The starting design was a 94-residue minibinder that laid three helices against a helical face of FliS, a flagellar secretion chaperone from Paenibacillaceae.

Target sequence: MAMPNAYQSYQKNKYETASPHRLTLMLYNGAVQFAERAHKAIQSGSLEDTNKYIQKVQDIIYELMTSLNEPEGGELARNLKNIYVYLIDRLVQANIKKNADYVEEVIRHLKELQSAWEQIGKEVSLG

Starting binder: SNNGLSLEEQMLENPNLLIEHFIKKYMKRGKRLMKKIKKAKTKKERKALKKELKKAITVIEALLENYPGVPKKVVKEAKEFIKKAEKVANAPHD

Modelled complex:
Amino acid sequence: MAMPNAYQSYQKNKYETASPHRLTLMLYNGAVQFAERAHKAIQSGSLEDTNKYIQKVQDIIYELMTSLNEPEGGELARNLKNIYVYLIDRLVQANIKKNADYVEEVIRHLKELQSAWEQIGKEVSLG
Amino acid sequence: SNNGLSLEEQMLENPNLLIEHFIKKYMKRGKRLMKKIKKAKTKKERKALKKELKKAITVIEALLENYPGVPKKVVKEAKEFIKKAEKVANAPHD
Repeated sequence: MAMPNAYQSYQKNKYETASPHRLTLMLYNGAVQFAERAHKAIQSGSLEDTNKYIQKVQDIIYELMTSLNEPEGGELARNLKNIYVYLIDRLVQANIKKNADYVEEVIRHLKELQSAWEQIGKEVSLG
Repeated sequence: SNNGLSLEEQMLENPNLLIEHFIKKYMKRGKRLMKKIKKAKTKKERKALKKELKKAITVIEALLENYPGVPKKVVKEAKEFIKKAEKVANAPHD
């Protein structure tokens, strides 16, 4: 049996590193899009769409939380978890109070997280 | 189409293949969850599994809506999956 050559191993490791990073960016983008729909639904008075799109944002945030590895990720993973829990609570309040300002806050934080996550990928590329 | 690159290389160079891979990954997770929901013994267990299924559905929806370059065959398969999975996820817990 021939051993895998270094090129094949390098490509597999590159995929395994890049794939979770790209998925996380796609999830942030999806969360922002659903949150913008929730914002519009609140402003238009659509209670059904408000509930629907707030729940979809929460679904994505829970999926992001599932991917955190708190034991190995240390303080960064714990800080991200705390931010996600905060955003989930803001979305609960937005839905209860039908107040688009809570959703605007969530959108702002999601975009900041997305930008930071994107920047981490560039710094690893450059390093 | 295969141009002589490995699957991993093809996904790194073609974003639509990567998105397709993610859609299929979440569909596979969703199908497994639907089997577990069918076998679940308690209302509490079914409720928890349905929450997991809803997350998978929502991720697939986000990918389909925000990345339109996915092949129509994959879109059709994903939409058929979502239709079935939503029925399971939204069914009463009892």

All structures and binding outcomes here were computed from models of the complex, not measured.

The binder's first helix lay by target Tyr15, and its second crossed target Leu23 and Met26. Its third ran along target Leu27, Phe34 and Ile60, with salt bridges to target Lys56 and Arg37. Each round mutated the parent sequence, meaning the best binder so far.

## Round 1: positions 18 and 63

With valine in place of both Leu18 and Leu63, predicted recognition of FliS was far poorer than in the parent sequence. Leu18, on helix 2, had rested against target Arg22, and Leu63, on helix 3, against target Met26. The variant could not be placed reliably. Valine's shorter reach may have mattered at either site.

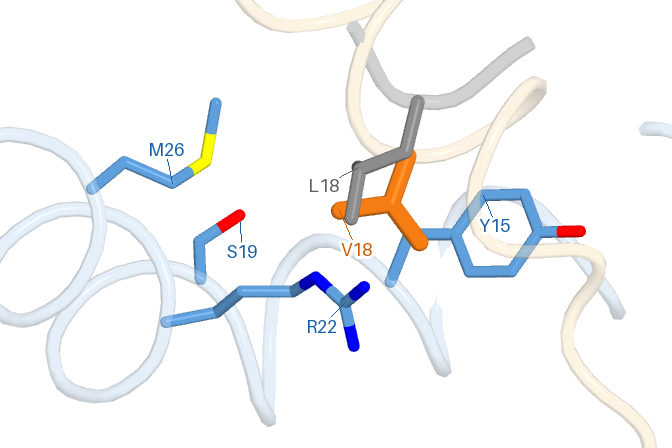
Valine (orange) in place of Leu18 (gray), with target Tyr15, Ser19, Arg22 and Met26 (blue). Only one of the repeated predictions is pictured each time, with dashes for its possible hydrogen bonds; only those that persist from model to model count as bonds in the text.

## Round 2: positions 19 and 55

For alanine in place of Ile19 and tryptophan in place of Lys55, the computed call was far worse. Ile19 had touched target Met26, while Lys55 had met target Asp59 and Tyr62 and hydrogen-bonded to Thr66. No dependable complex emerged, and neither mutation could be blamed alone.

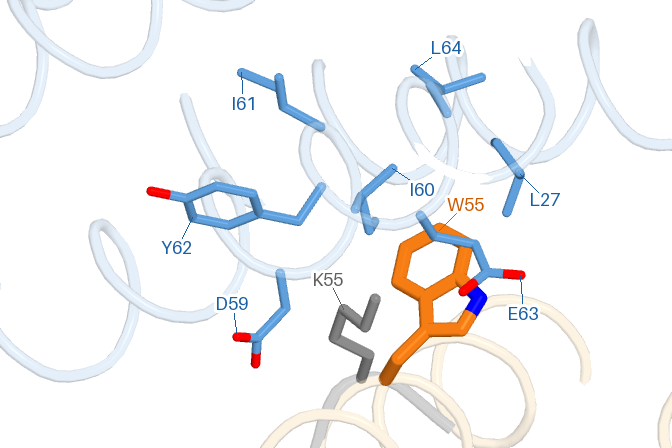
Tryptophan in place of Lys55, overlaid on the parent's pose near target Asp59, Tyr62 and Glu63.

## Round 3: position 55

Versus the parent sequence, glutamate in place of Lys55 was predicted to bind far worse. Its placement was uncertain, but a negative charge on helix 3 would plausibly be repelled by target Asp59, which the lysine had touched.

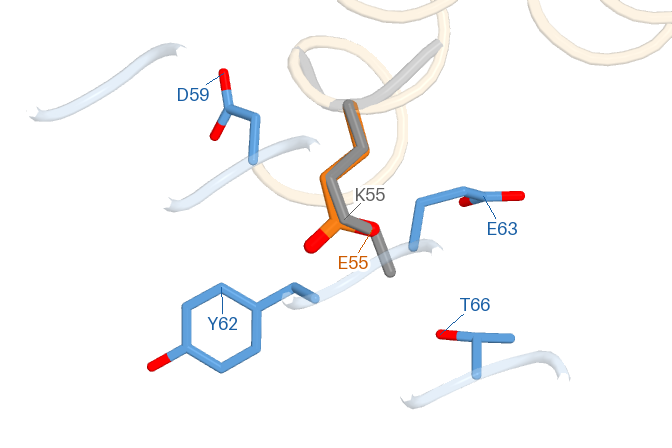
Glutamate in place of Lys55, overlaid on the parent's pose near target Asp59, Tyr62, Glu63 and Thr66.

## Round 4: position 8

The short version for isoleucine in place of Glu8: much worse predicted binding. Both side chains lay against target Tyr15 from helix 1, so the contacts did not explain the loss.

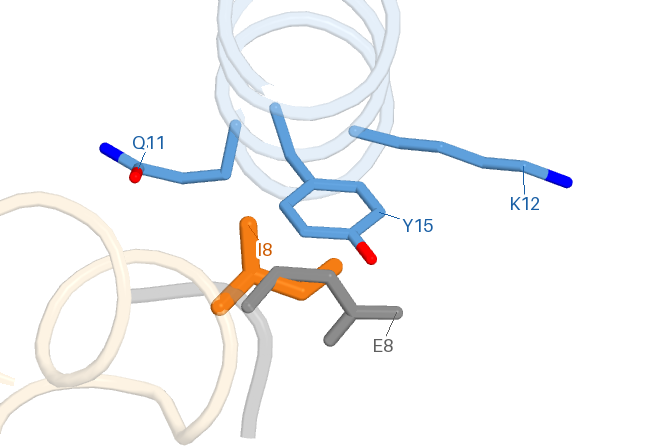
Isoleucine in place of Glu8, with target Gln11, Lys12 and Tyr15.

## Round 5: position 58

With phenylalanine in place of Thr58, modelled recognition was far poorer. The threonine, on helix 3, had nestled among target Phe34, Lys56, Asp59 and Ile60, hydrogen-bonding to Asp59. The variant found no convincing position, perhaps because the ring was too bulky and could not make that bond.

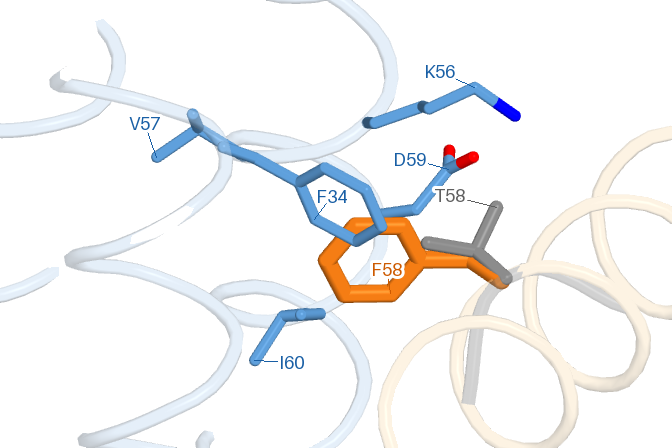
Phenylalanine in place of Thr58, overlaid on the parent's pose among target Phe34, Lys56, Asp59 and Ile60.

## Round 6: position 58

For serine in place of Thr58, the computed call was far worse, with no trustworthy complex to inspect. Serine kept a hydroxyl that could in principle bond to target Asp59, which suggested that threonine's methyl group also mattered, probably for filling space near target Phe34 and Ile60.

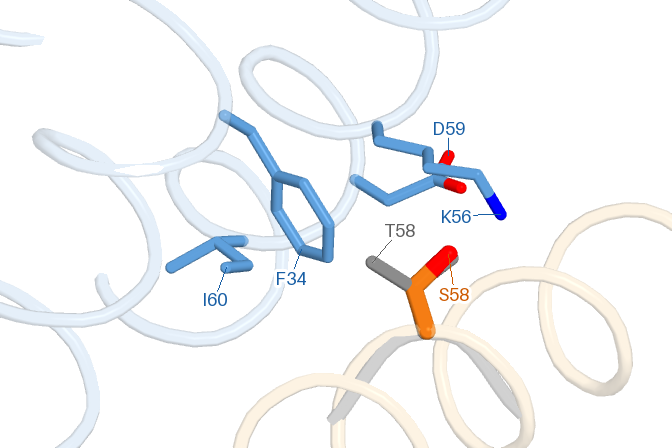
Serine in place of Thr58, overlaid on the parent's pose among target Phe34, Lys56, Asp59 and Ile60.

## Round 7: position 59

Against the parent sequence, alanine in place of Val59 was expected to bind far worse. Valine had reached from helix 3 to target Leu27 and Glu63. The variant's docking was unresolved, but a lone methyl was probably too small to cover that surface.

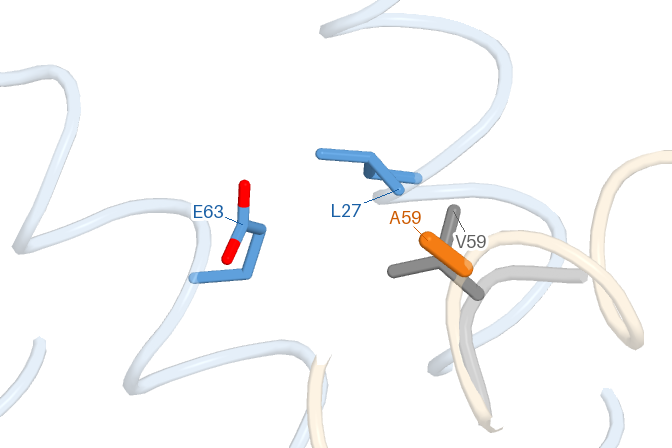
Alanine in place of Val59, overlaid on the parent's pose beside target Leu27 and Glu63.

## Round 8: position 18

In short, isoleucine in place of Leu18 gave much worse predicted binding. Both residues touched target Arg22, so the contacts offered no explanation. Isoleucine branches next to the backbone, like the valine of round 1, and that shape may have suited helix 2 poorly.

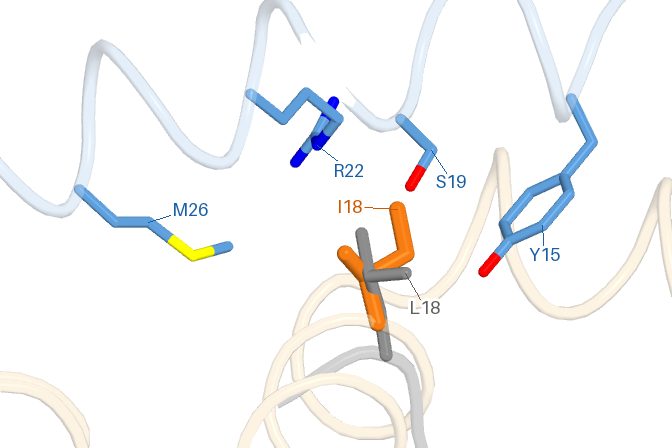
Isoleucine in place of Leu18, with target Tyr15, Ser19, Arg22 and Met26.

## Round 9: position 61

In the variant with arginine in place of Glu61, predicted recognition was far poorer. Glutamate had formed a salt bridge from helix 3 to target Lys56. The model settled on no clear arrangement, plausibly because the mutation paired like charges.

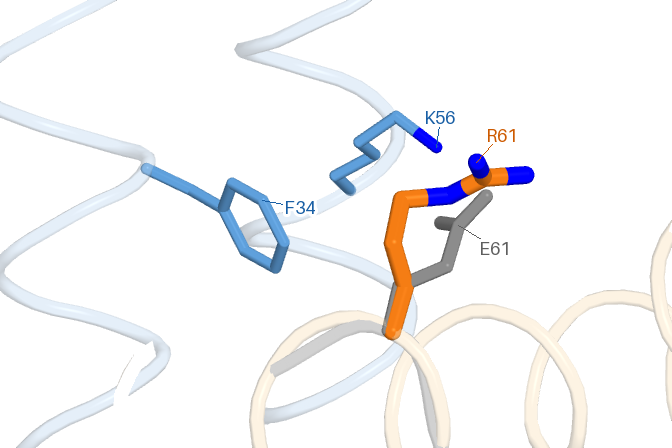
Arginine in place of Glu61, overlaid on the parent's pose beside target Phe34 and Lys56.

## Round 10: position 61

For aspartate in place of Glu61, the computed call was far worse, and the binder's position was doubtful. The charge was preserved on a side chain one carbon shorter, suggesting that the bridge to target Lys56 also depended on reach.

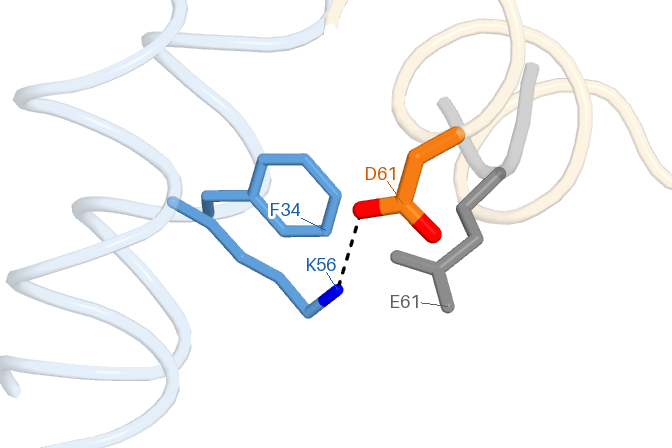
Aspartate in place of Glu61, with target Phe34 and Lys56.

## Round 11: position 22

Versus the parent sequence, isoleucine in place of Phe22 was predicted to bind far worse. The ring, on helix 2, had covered target Ser19, Leu23 and Met26. No new contacts could be assigned reliably, but a smaller, branched side chain may have been unable to span that patch.

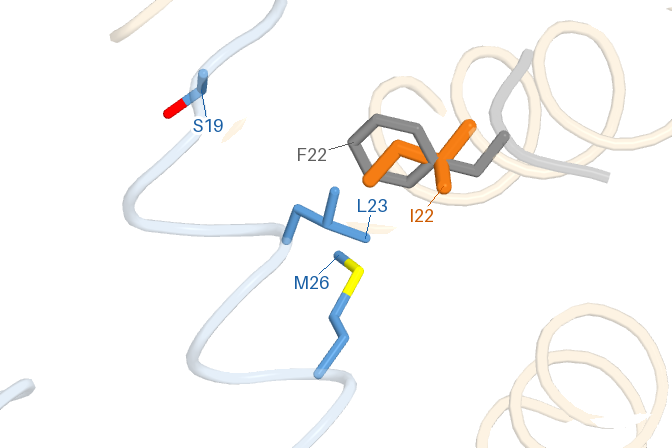
Isoleucine in place of Phe22, with target Ser19, Leu23 and Met26.

## Round 12: position 58

The short version for tryptophan in place of Thr58: much worse expected binding. The hydroxyl that had bonded to target Asp59 was gone, and no credible fit emerged. Taken with phenylalanine and serine, this pointed to a site closely matched to threonine's size.

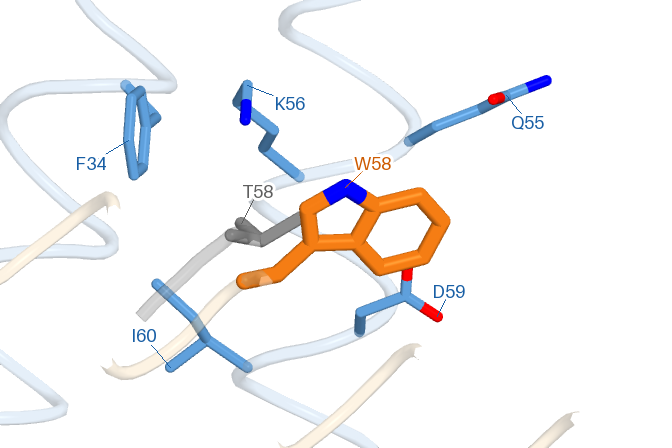
Tryptophan in place of Thr58, with target Phe34, Lys56, Asp59 and Ile60.

## Round 13: positions 9 and 63

With leucine in place of Glu9 and tyrosine in place of Leu63, modelled recognition was far poorer. Glu9, on helix 1, had hydrogen-bonded to target Tyr7 and touched Gln11, while Leu63 had met target Met26. The complex was too uncertain to distinguish a lost bond from crowding by the ring. The starting design remained the parent sequence.

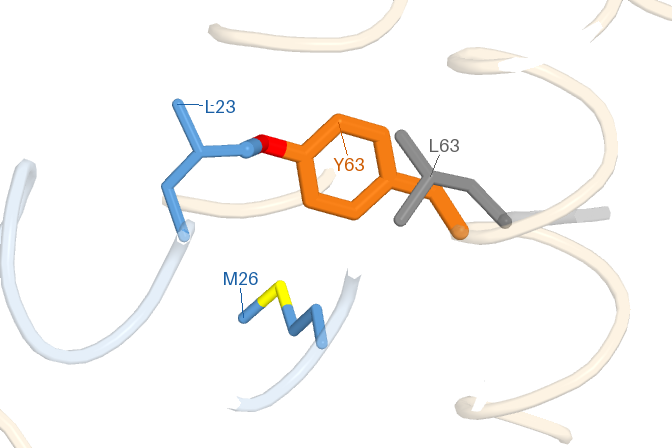
Tyrosine in place of Leu63, with target Leu23 and Met26.

## Round 14: position 22

For tyrosine in place of Phe22, the computed call was better. The ring still lay against target Ser19 and Leu23, and it gained a hydrogen bond to the Ser19 backbone. It gave up target Met26, which binder Leu18 now touched. The hydroxyl probably helped by anchoring the ring, and Tyr22 was carried forward.

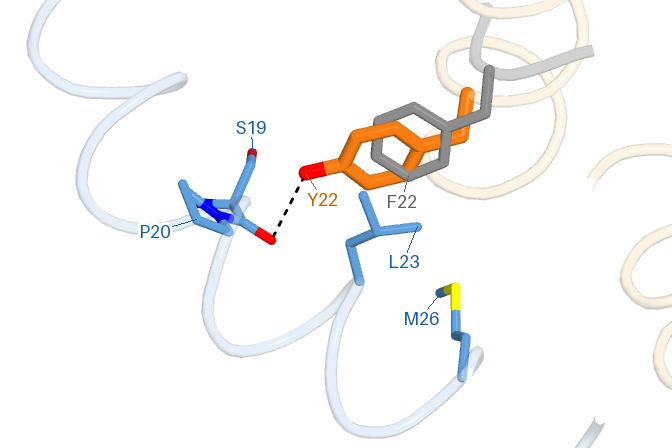
Tyrosine in place of Phe22, with target Ser19, Pro20, Leu23 and Met26.

## Round 15: position 22

Against the new parent sequence, serine in place of Tyr22 was predicted to bind far worse. Serine lost the bond to target Ser19 and only grazed Leu23, so a hydroxyl apparently needed the ring to position it. Helix 1 gained contacts that did not compensate: binder Glu9 met target Tyr15, and binder Leu12 met target Ala18 and bonded through its backbone to target Arg22.

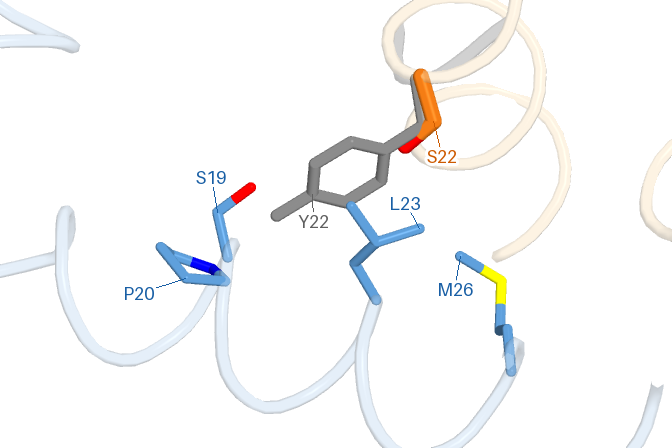
Serine in place of Tyr22, with target Ser19, Pro20, Leu23 and Met26.

## Round 16: position 65

In short, aspartate in place of Glu65 gave better predicted binding. Both acids formed a salt bridge from helix 3 to target Arg37, so the contacts left the gain unexplained, though the shorter chain may have held the bridge more steadily. Asp65 joined Tyr22 in the parent sequence.

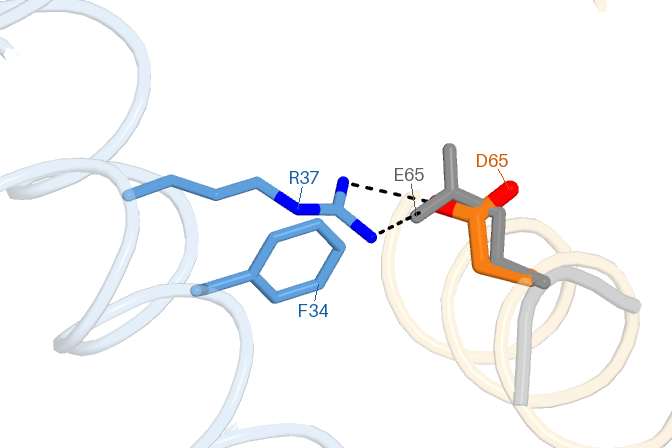
Aspartate in place of Glu65, with target Phe34 and Arg37.

## Round 17: positions 19 and 55

With alanine in place of Ile19 and tryptophan in place of Lys55, predicted recognition improved over the parent sequence, and both mutations were kept. Alanine only brushed target Met26, where isoleucine had made fuller contact. In this parent, Lys55 had touched just target Asp59 and Tyr62; tryptophan covered those and Thr66 too. Elsewhere, binder Asn66 lost contact with target Gln33, and binder Tyr67 lost a hydrogen bond to target Asn29.

The broad indole ring may have outweighed these losses, but neither mutation was tested alone. The same pair had fared far worse in round 2, so its value apparently depended on Tyr22, Asp65 or both.

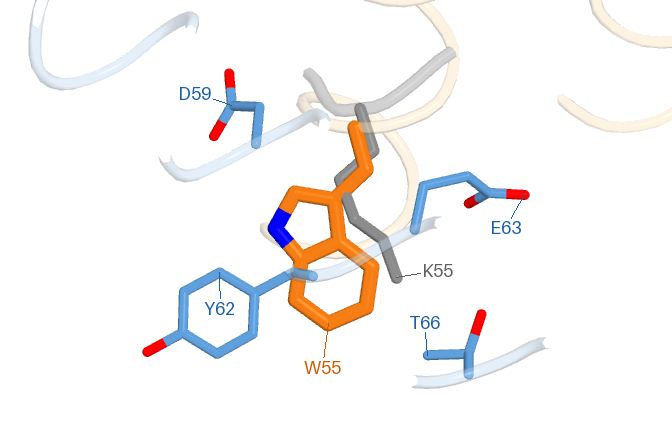
Tryptophan in place of Lys55, with target Asp59, Tyr62, Glu63 and Thr66.

## Round 18: positions 9 and 26

For leucine in place of Glu9 and isoleucine in place of Tyr26, the computed call was worse. Position 9 traded faint contact with target Tyr7 and Gln11 for faint contact with target Lys14. Tyr26, on helix 2, had leaned on target Glu63 and hydrogen-bonded to it, whereas isoleucine held no lasting contact. That loss seemed the likelier cause, though it was not isolated, and a new contact between binder Tyr22 and target Met26 did not offset it.

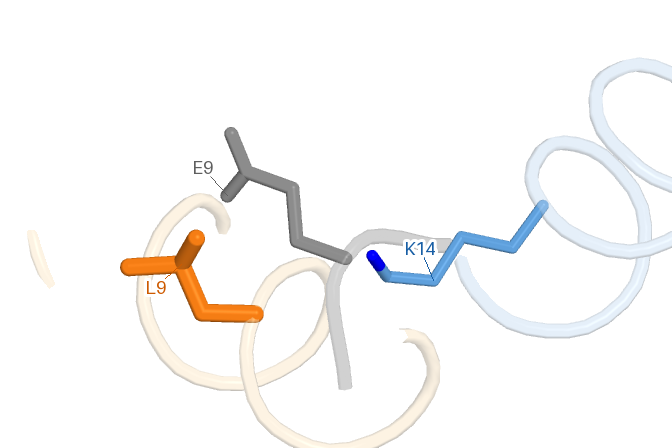
Leucine in place of Glu9 near target Lys14, with the parent overlaid on the variant's pose.

## Round 19: positions 26 and 61

Versus the parent sequence, the variant with isoleucine in place of Tyr26 and proline in place of Glu61 was expected to bind far worse. It could not be docked with confidence. The mutations removed the side chains that had bonded to target Glu63 and Lys56, and proline may also have distorted helix 3.

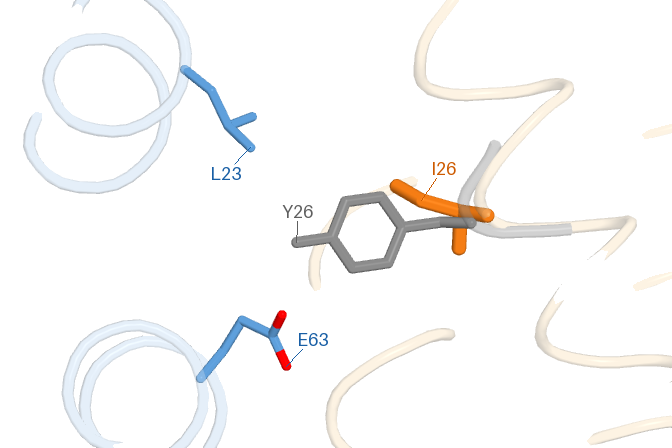
Isoleucine in place of Tyr26, overlaid on the parent's pose near target Leu23 and Glu63.

## The final design and what FliS favored

The best design came from round 17 and was predicted to bind far better than the start. It carried Ala19, Tyr22, Trp55 and Asp65, and its interface was modelled with confidence.

Final binder: SNNGLSLEEQMLENPNLLAEHYIKKYMKRGKRLMKKIKKAKTKKERKALKKELKWAITVIEALLDNYPGVPKKVVKEAKEFIKKAEKVANAPHD

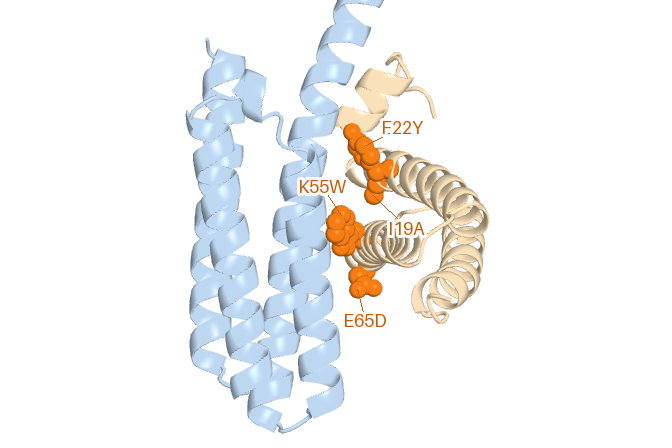
The final complex, with FliS pale blue, the binder pale orange and side chains changed from the start as orange spheres.

On binder helix 2, the predictions favored leucine at 18, against target Arg22 and Met26, and an aromatic ring at 22, preferably a tyrosine able to bond to target Ser19. Binder Tyr26 and Arg29 both engaged target Glu63, although Tyr26 was only changed in pairs and Arg29 never was. On helix 1, glutamate was preferred to isoleucine at 8, beside target Tyr15.

On helix 3, they favored threonine at 58 for its fit and its bond to target Asp59, valine at 59 against target Leu27, and acids of particular lengths: glutamate at 61 for target Lys56 and aspartate at 65 for target Arg37. Tryptophan at 55 with alanine at 19 was favored only once Tyr22 and Asp65 were present.

The predictions argued against reversing the charge at 55 or 61, resizing 58, shortening 59 or 61, removing the ring at 22, and branching near the backbone at 18. Even conservative mutations could be costly on this surface, and a pair rejected in one parent sequence could be favored in another.